# Side-chain swaps in a minibinder against a DUF309 protein

The starting design was an 88-residue helical minibinder set against a largely helical face of a DUF309 domain-containing protein from Halorubellaceae.

Target sequence: MSTEPAPDRTPTNRLELSRAEAWVVHHVVLAHLLDEDADAQPWWALEVAEKLEAGENRFTAFEAWRLRCALVEYADRDATPEADVALSVAVVDRIDSEFDGPPAALC

Starting binder: SIEREWERLEELLANPSIGEHAIYEILEKAAEVEGEGERAERILDIILDYRESGVSVEEIEEMIRSLKNEYGRRALMFLLKLVLEDLQ

This is the structural model for those sequences.
């Protein structure tokens, strides 16, 4: 019998997040997912949010770089609390360390 | 001021006779305060202390699921999961 649909074999790498980091990442990703003006195709945000909610810590390079862009934008906002800026920058640095992905210009 | 509102909500949660409605109002306010990580963590700590005093996790989950704001429902459910996993 046909077993499963062809699995998505896109490589993933681990991105370790503390509790506070996971929360900031989730917040930022939800803002993108729910912002009807910012993104015509929020599938990356949905996928990242669902992975976080499931306790998954493995992401594709594309997911990691889109998340990186969103975190940089969040950290640059005047209203963002200093603690969230620090957490966002830490995750950005970790993405740069763990993923050999596209250059920052992709953002 | 926002600081005074948070202090009043913390006082409400410290009162053991204040039940589900006060928790729901605090959850709804927390759902609207984006980017306030430290404050949201404090609110979570207070809710967890209240939960251990008598309000079950299932009751808290029901309150969160009945929030109208989609961001708040997902964010608070995720936050609750993170805290419960740390306690385990």
């Amino acid at each position: 019998m046909s077993t499963e649909p062809a699995p998505d074999r896109t490589p993933t790498n681990r991105l370790e997040l503390s509790r506070a980091e996971a929360w900031v990442v989730h917040h930022v990703v939800l803002a993108h997912l729910l912002d009807e003006d910012a993104d015509a195709q929020p599938w990356w945000a949905l996928e990242v949010a669902e992975k976080l909610e499931a306790g998954e810590n493995r992401f594709t390079a594309f997911e990691a770089w889109r998340l990186r862009c969103a975190l940089v934008e969040y950290a640059d906002r005047d209203a963002t609390p200093e603690a969230d800026v620090a957490l966002s920058v830490a995750v950005v640095d970790r993405i740069d360390s763990e993923f050999d992905g596209p250059p920052a210009a992709l953002c | 001021s926002i600081e005074r509102e948070w202090e009043r909500l913390e006082e409400l949660l410290a009162n053991p006779s204040i039940g589900e409605h006060a928790i729901y109002e605090i959850l709804e306010k927390a759902a609207e305060v984006e980017g306030e990580g430290e404050r949201a963590e404090r609110i979570l700590d207070i809710i967890l202390d209240y939960r251990e005093s008598g309000v079950s996790v299932e009751e808290i989950e029901e309150m969160i699921r009945s929030l109208k704001n989609e961001y708040g429902r997902r964010a608070l459910m995720f936050l609750l999961k993170l805290v419960l996993e740390d306690l385990q």

The binder's fifth helix supplied most of the interface. Its F78 lay among target residues A22, W23, H26, L52 and E53, its Y71 hydrogen-bonded to target H27, and its R74 and D86 formed salt bridges with target E53 and R19, respectively.

All structures and binding outcomes here were predicted by computer, not measured. Each variant was built on the best design so far, the incumbent, and compared with it.

## E10R+E70K+D86A

In helix 5, binder E70 touched target L34 and D86 paired with target R19; E10, in helix 1, had no steady contact. Together, the swaps sharply lowered predicted affinity. No reliable bound arrangement emerged, and this variant alone could not show which swap was responsible.

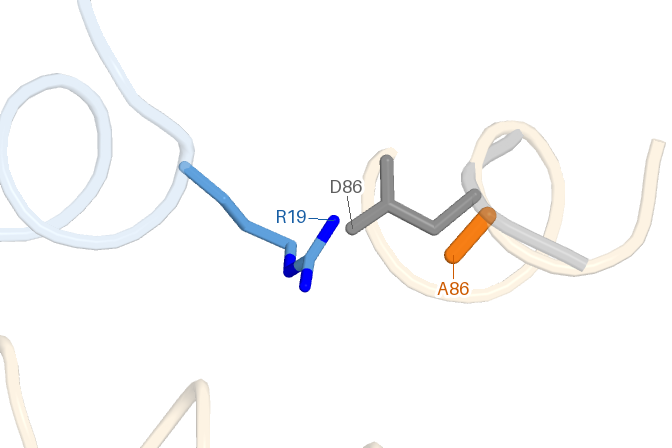
D86A beside target R19, with the old side chain gray, the new one orange and target residues blue. Throughout, dashed lines are the polar contacts of just the one model drawn; some don't hold up in repeat predictions, and the text doesn't count them.

## A75R

Binder A75, in helix 5, only grazed target H26 and L30. Following A75R, the complex showed improved predicted binding, and the variant became the incumbent. The arginine lay against target W23, H26, H27 and L30, hydrogen-bonding to H26 and the W23 backbone. Its long stem and polar tip probably used space that alanine had left empty.

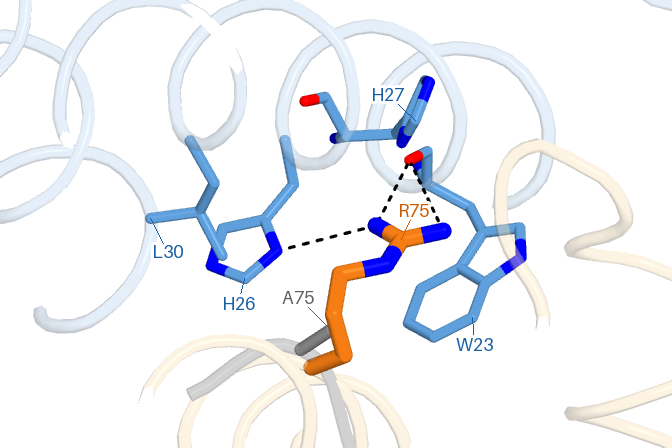
A75R among target W23, H26, H27 and L30.

## E34R+A40L+Y71F

Binder loop residue E34 touched target H27, A40 in helix 3 touched target W23, and Y71 hydrogen-bonded to H27. The variant was predicted to bind more loosely than the incumbent. L40 still met W23 and F71 kept target L30 and L34, but neither R34 nor F71 held H27, a plausible source of the loss.

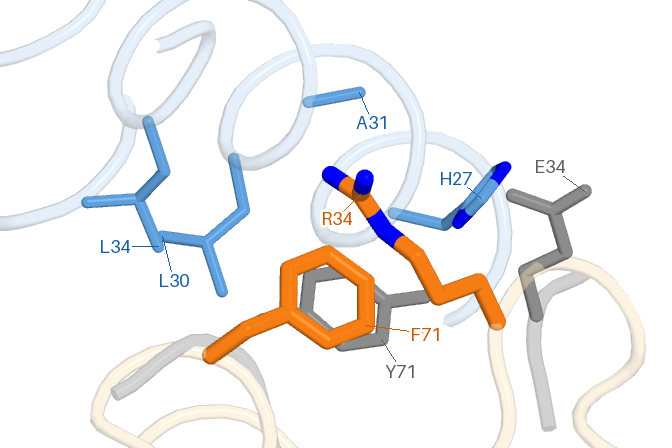
Y71F and E34R with target H27, L30, A31 and L34.

## F78N+K81Q+L82W

Along binder helix 5, F78 filled the patch around target W23 and L52, K81 touched target E53, and L82 touched target R19. In this variant, the modelled interaction was greatly weakened. The binder had no dependable placement. Losing the central aromatic ring was a likely cause, although the swaps were not separated.

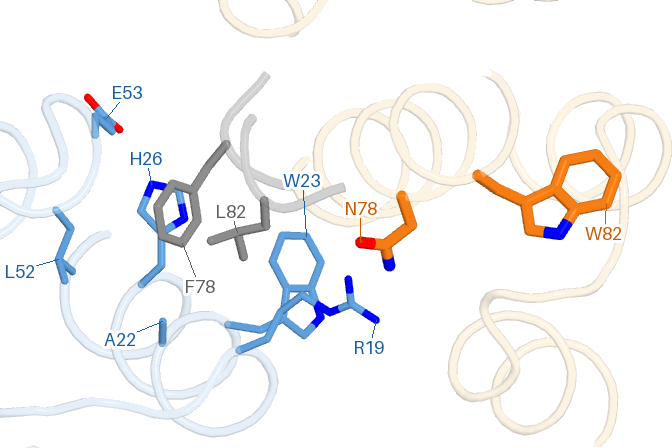
F78N and L82W overlaid on the earlier pose, with target R19, A22, W23, H26, L52 and E53.

## E70K

Binder E70 only brushed target L34 in the incumbent. The computed consequence of E70K was much weaker binding, with no convincing complex. So light a contact did not explain the effect, though charge reversal near an acidic target might. This swap could have sufficed to spoil the first variant.

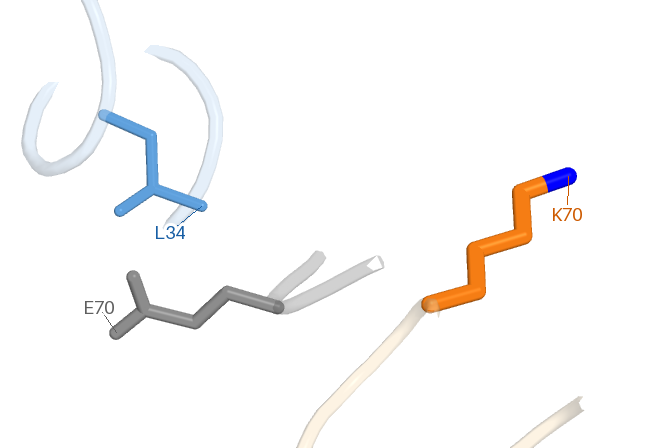
E70K overlaid on the earlier pose, near target L34.

## E34D

Binder E34 rested against target H27. Shortening it to aspartate left predicted binding about as it was, and the swap was not kept. D34 met target P81, while binder E36 gained hydrogen bonds to target W23 and H27. The loop apparently traded one set of contacts for another of similar worth.

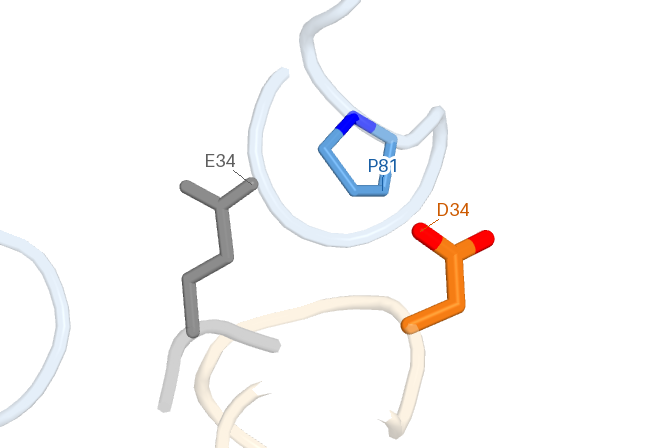
E34D near target P81, with the old binder overlaid on the new pose.

## F78P

The ring of binder F78 contacted target A22, W23, H26, L52 and E53. Proline here greatly lowered predicted affinity, and no trustworthy pose remained. It probably both emptied the patch and distorted helix 5, since proline lacks the backbone NH that a helix uses for hydrogen bonding.

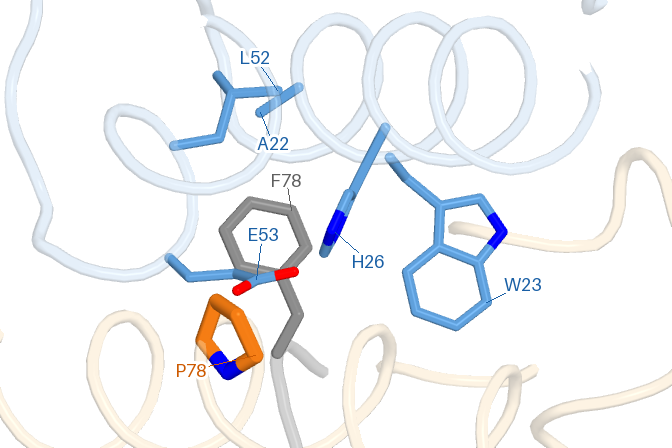
F78P with target A22, W23, H26, L52 and E53.

## Y71E

Binder Y71 lay across target H27, L30 and L34. Following Y71E, the modelled complex showed impaired binding. Only the L34 contact survived, suggesting that glutamate could neither cover the leucines as a ring did nor replace the hydrogen bond to H27.

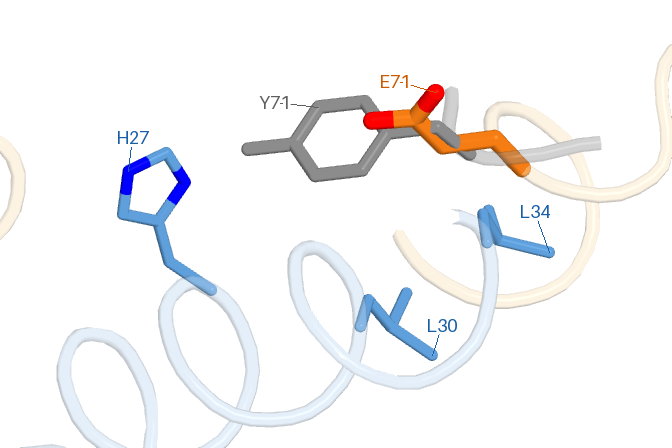
Y71E with target H27, L30 and L34.

## R75S

Binder R75 hydrogen-bonded to target W23 and H26 and touched H27 and L30. The serine variant was predicted to be looser than the incumbent. S75 touched only W23, so a polar group without arginine's reach seemed insufficient.

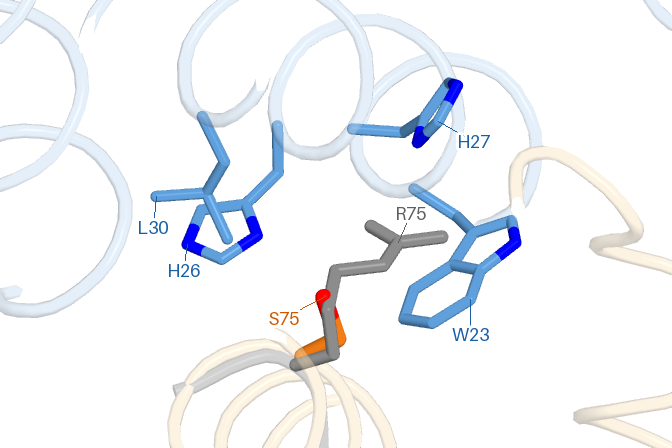
R75S with target W23, H26, H27 and L30.

## E38P+Y71F+R75E

Binder E38, in helix 3, had no lasting contact, while Y71 and R75 hydrogen-bonded to the target helix bearing H26 and H27. In this variant, the predicted interaction was severely weakened, leaving no credible docking. Charge reversal at 75, the missing hydroxyl and a proline in a helix could each have contributed.

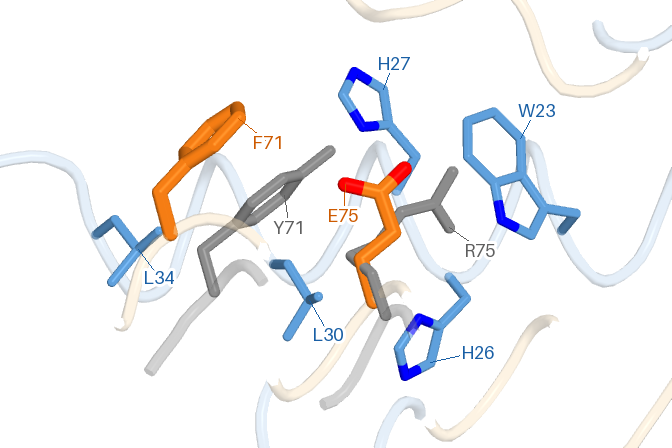
R75E and Y71F with target W23, H26, H27, L30 and L34.

## Y71F

This swap removed only the hydroxyl of binder Y71, a hydrogen-bond partner of target H27. The predicted consequence was weakened binding. F71 still covered target L30 and L34 but lost H27 entirely, implying that the hydroxyl mattered in its own right.

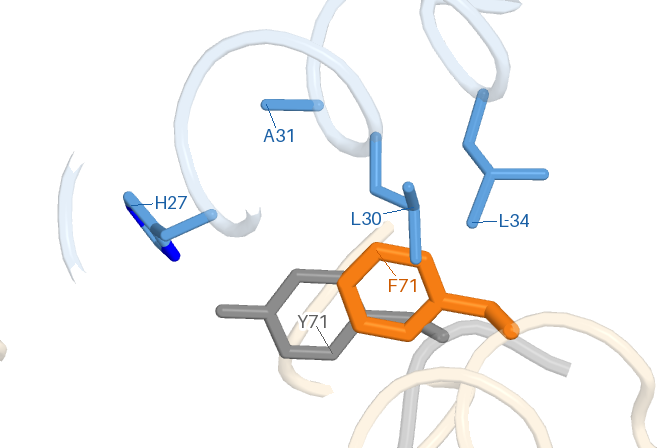
Y71F with target H27, L30, A31 and L34.

## L12I+D49N+D86A

Binder L12, in helix 1, and D49, in a loop, had no stable contacts; D86 formed a salt bridge with target R19. These swaps greatly strengthened predicted binding, and all were carried into the new incumbent.

The binder shifted on the target. I12 and A86 touched R19, binder I18 and A22 in helix 2 reached target W23, and binder E34 left target H27. Broader nonpolar packing may have outweighed the lost salt bridge, but no single swap could be credited.

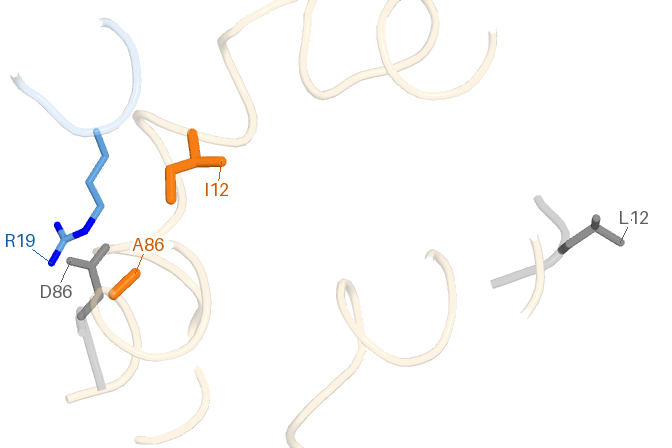
D86A and L12I beside target R19.

## S17G

Binder S17, in the loop before helix 2, hydrogen-bonded to target D84. Glycine here raised predicted affinity, and this variant became the incumbent. G17 merely skimmed target A83, but binder I12 gained a backbone hydrogen bond to target R19, and binder L13 settled against target A20 and W23. Glycine's backbone freedom may have let helix 1 sit closer.

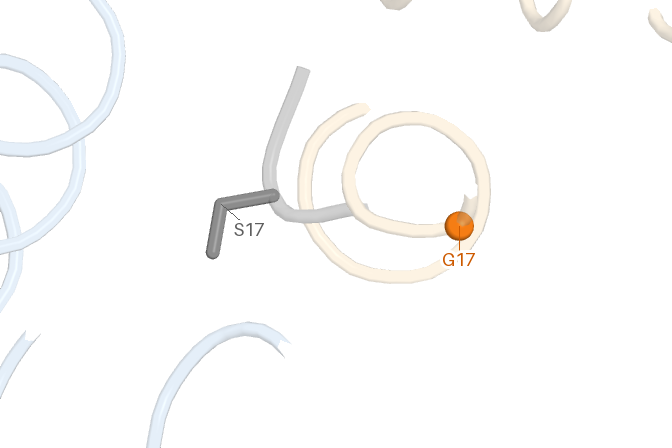
S17G, with the old binder overlaid on the new pose.

## L79K

Binder L79, in helix 5, leaned on target W23. Following L79K, computed binding was impaired. Lysine still touched W23, but binder I12 lost its hydrogen bond and L13 left target R19 and A20. A charge in this nonpolar cluster may have unsettled helix 1.

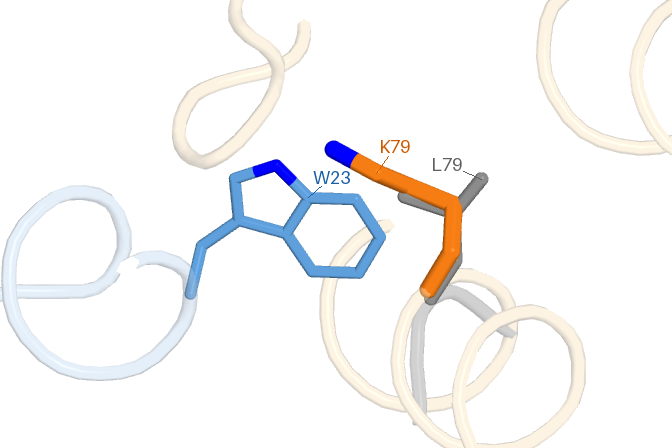
L79K beside target W23.

## R74S

Binder R74 lay against target L30 and formed a salt bridge with target E53. The serine variant was predicted to be far looser than the incumbent, with no well-defined binding mode. Short and neutral, serine could presumably supply neither interaction.

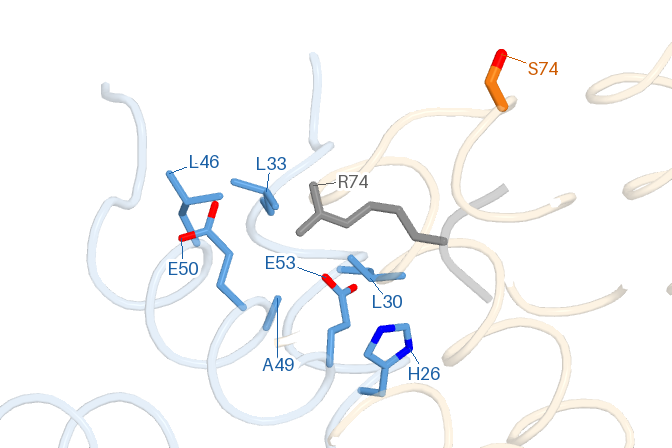
R74S overlaid on the earlier pose, with target residues including H26, L30, E50 and E53.

## Y50P+E70K+R75S

Binder loop residue Y50 had no persistent contact, E70 touched target L34, and R75 hydrogen-bonded to target W23 and H26. In this variant, the modelled interaction was greatly weakened, and the binder could not be placed reliably. E70K and R75S had each been harmful alone, so the proline's share remained unknown.

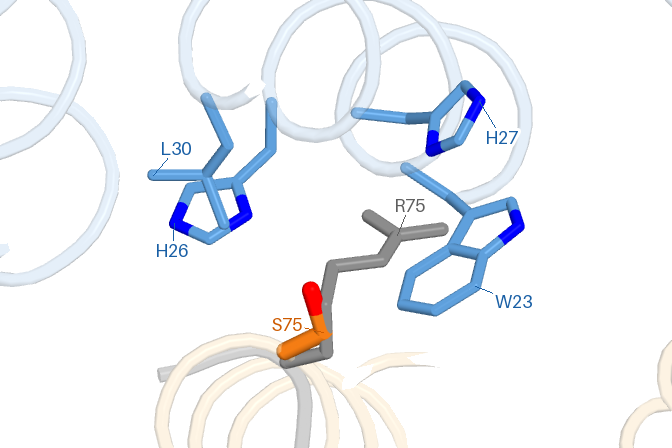
R75S with target W23, H26, H27 and L30.

## E25H

Binder E25, in helix 2, touched and hydrogen-bonded to target H27. The predicted consequence of E25H was weakened binding. Histidine kept the contact but lost the bond, suggesting that the carboxylate was the better-placed acceptor.

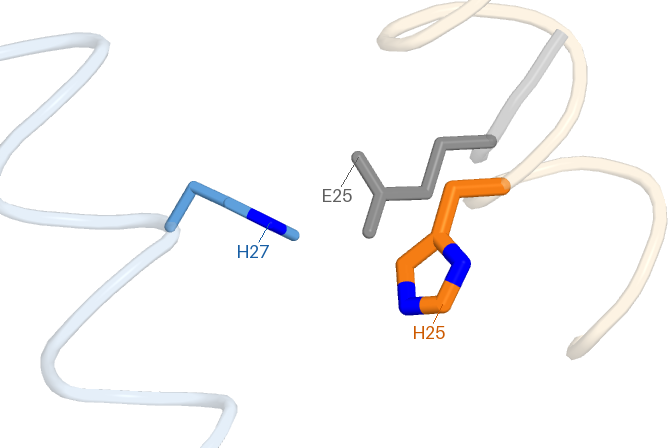
E25H beside target H27.

## The final design

The best design carried L12I+S17G+D49N+A75R+D86A. Its predicted binding was far better than that of the start, and its interface was modelled with confidence.

Final binder: SIEREWERLEEILANPGIGEHAIYEILEKAAEVEGEGERAERILDIILNYRESGVSVEEIEEMIRSLKNEYGRRRLMFLLKLVLEALQ

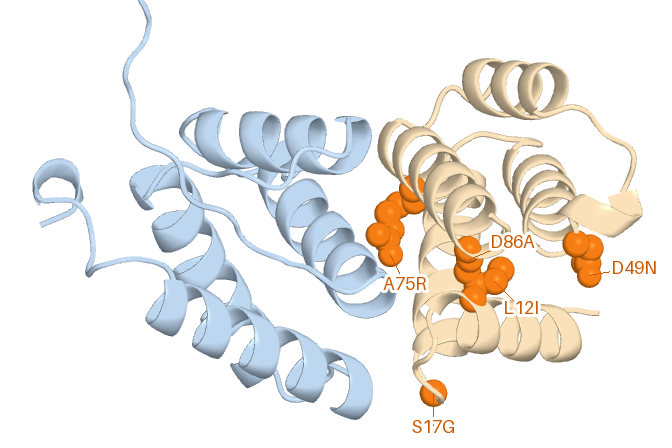
The final complex, with the target pale blue, the binder pale orange and the changed side chains as orange spheres.

## What this target wants from a binder

The predictions favored an interface carried by binder helix 5. It had phenylalanine at 78 for the patch around target W23 and L52, and tyrosine at 71 to cover target L30 and L34 while bonding to H27. Arginine suited both 74, for target E53, and 75, for target H26 and the W23 backbone.

They also favored surrounding target W23 with nonpolar binder residues (L13, I18, A22, I26, L79 and L82), with glycine at 17 and a glutamate at 25 facing target H27. The salt bridge to target R19 was dispensable when D86A came with L12I+D49N.

The predictions argued against lysine at binder positions 70 and 79, serine in place of either arginine, proline at 78, and swaps at 25 or 71 that gave up a hydrogen bond to target H27.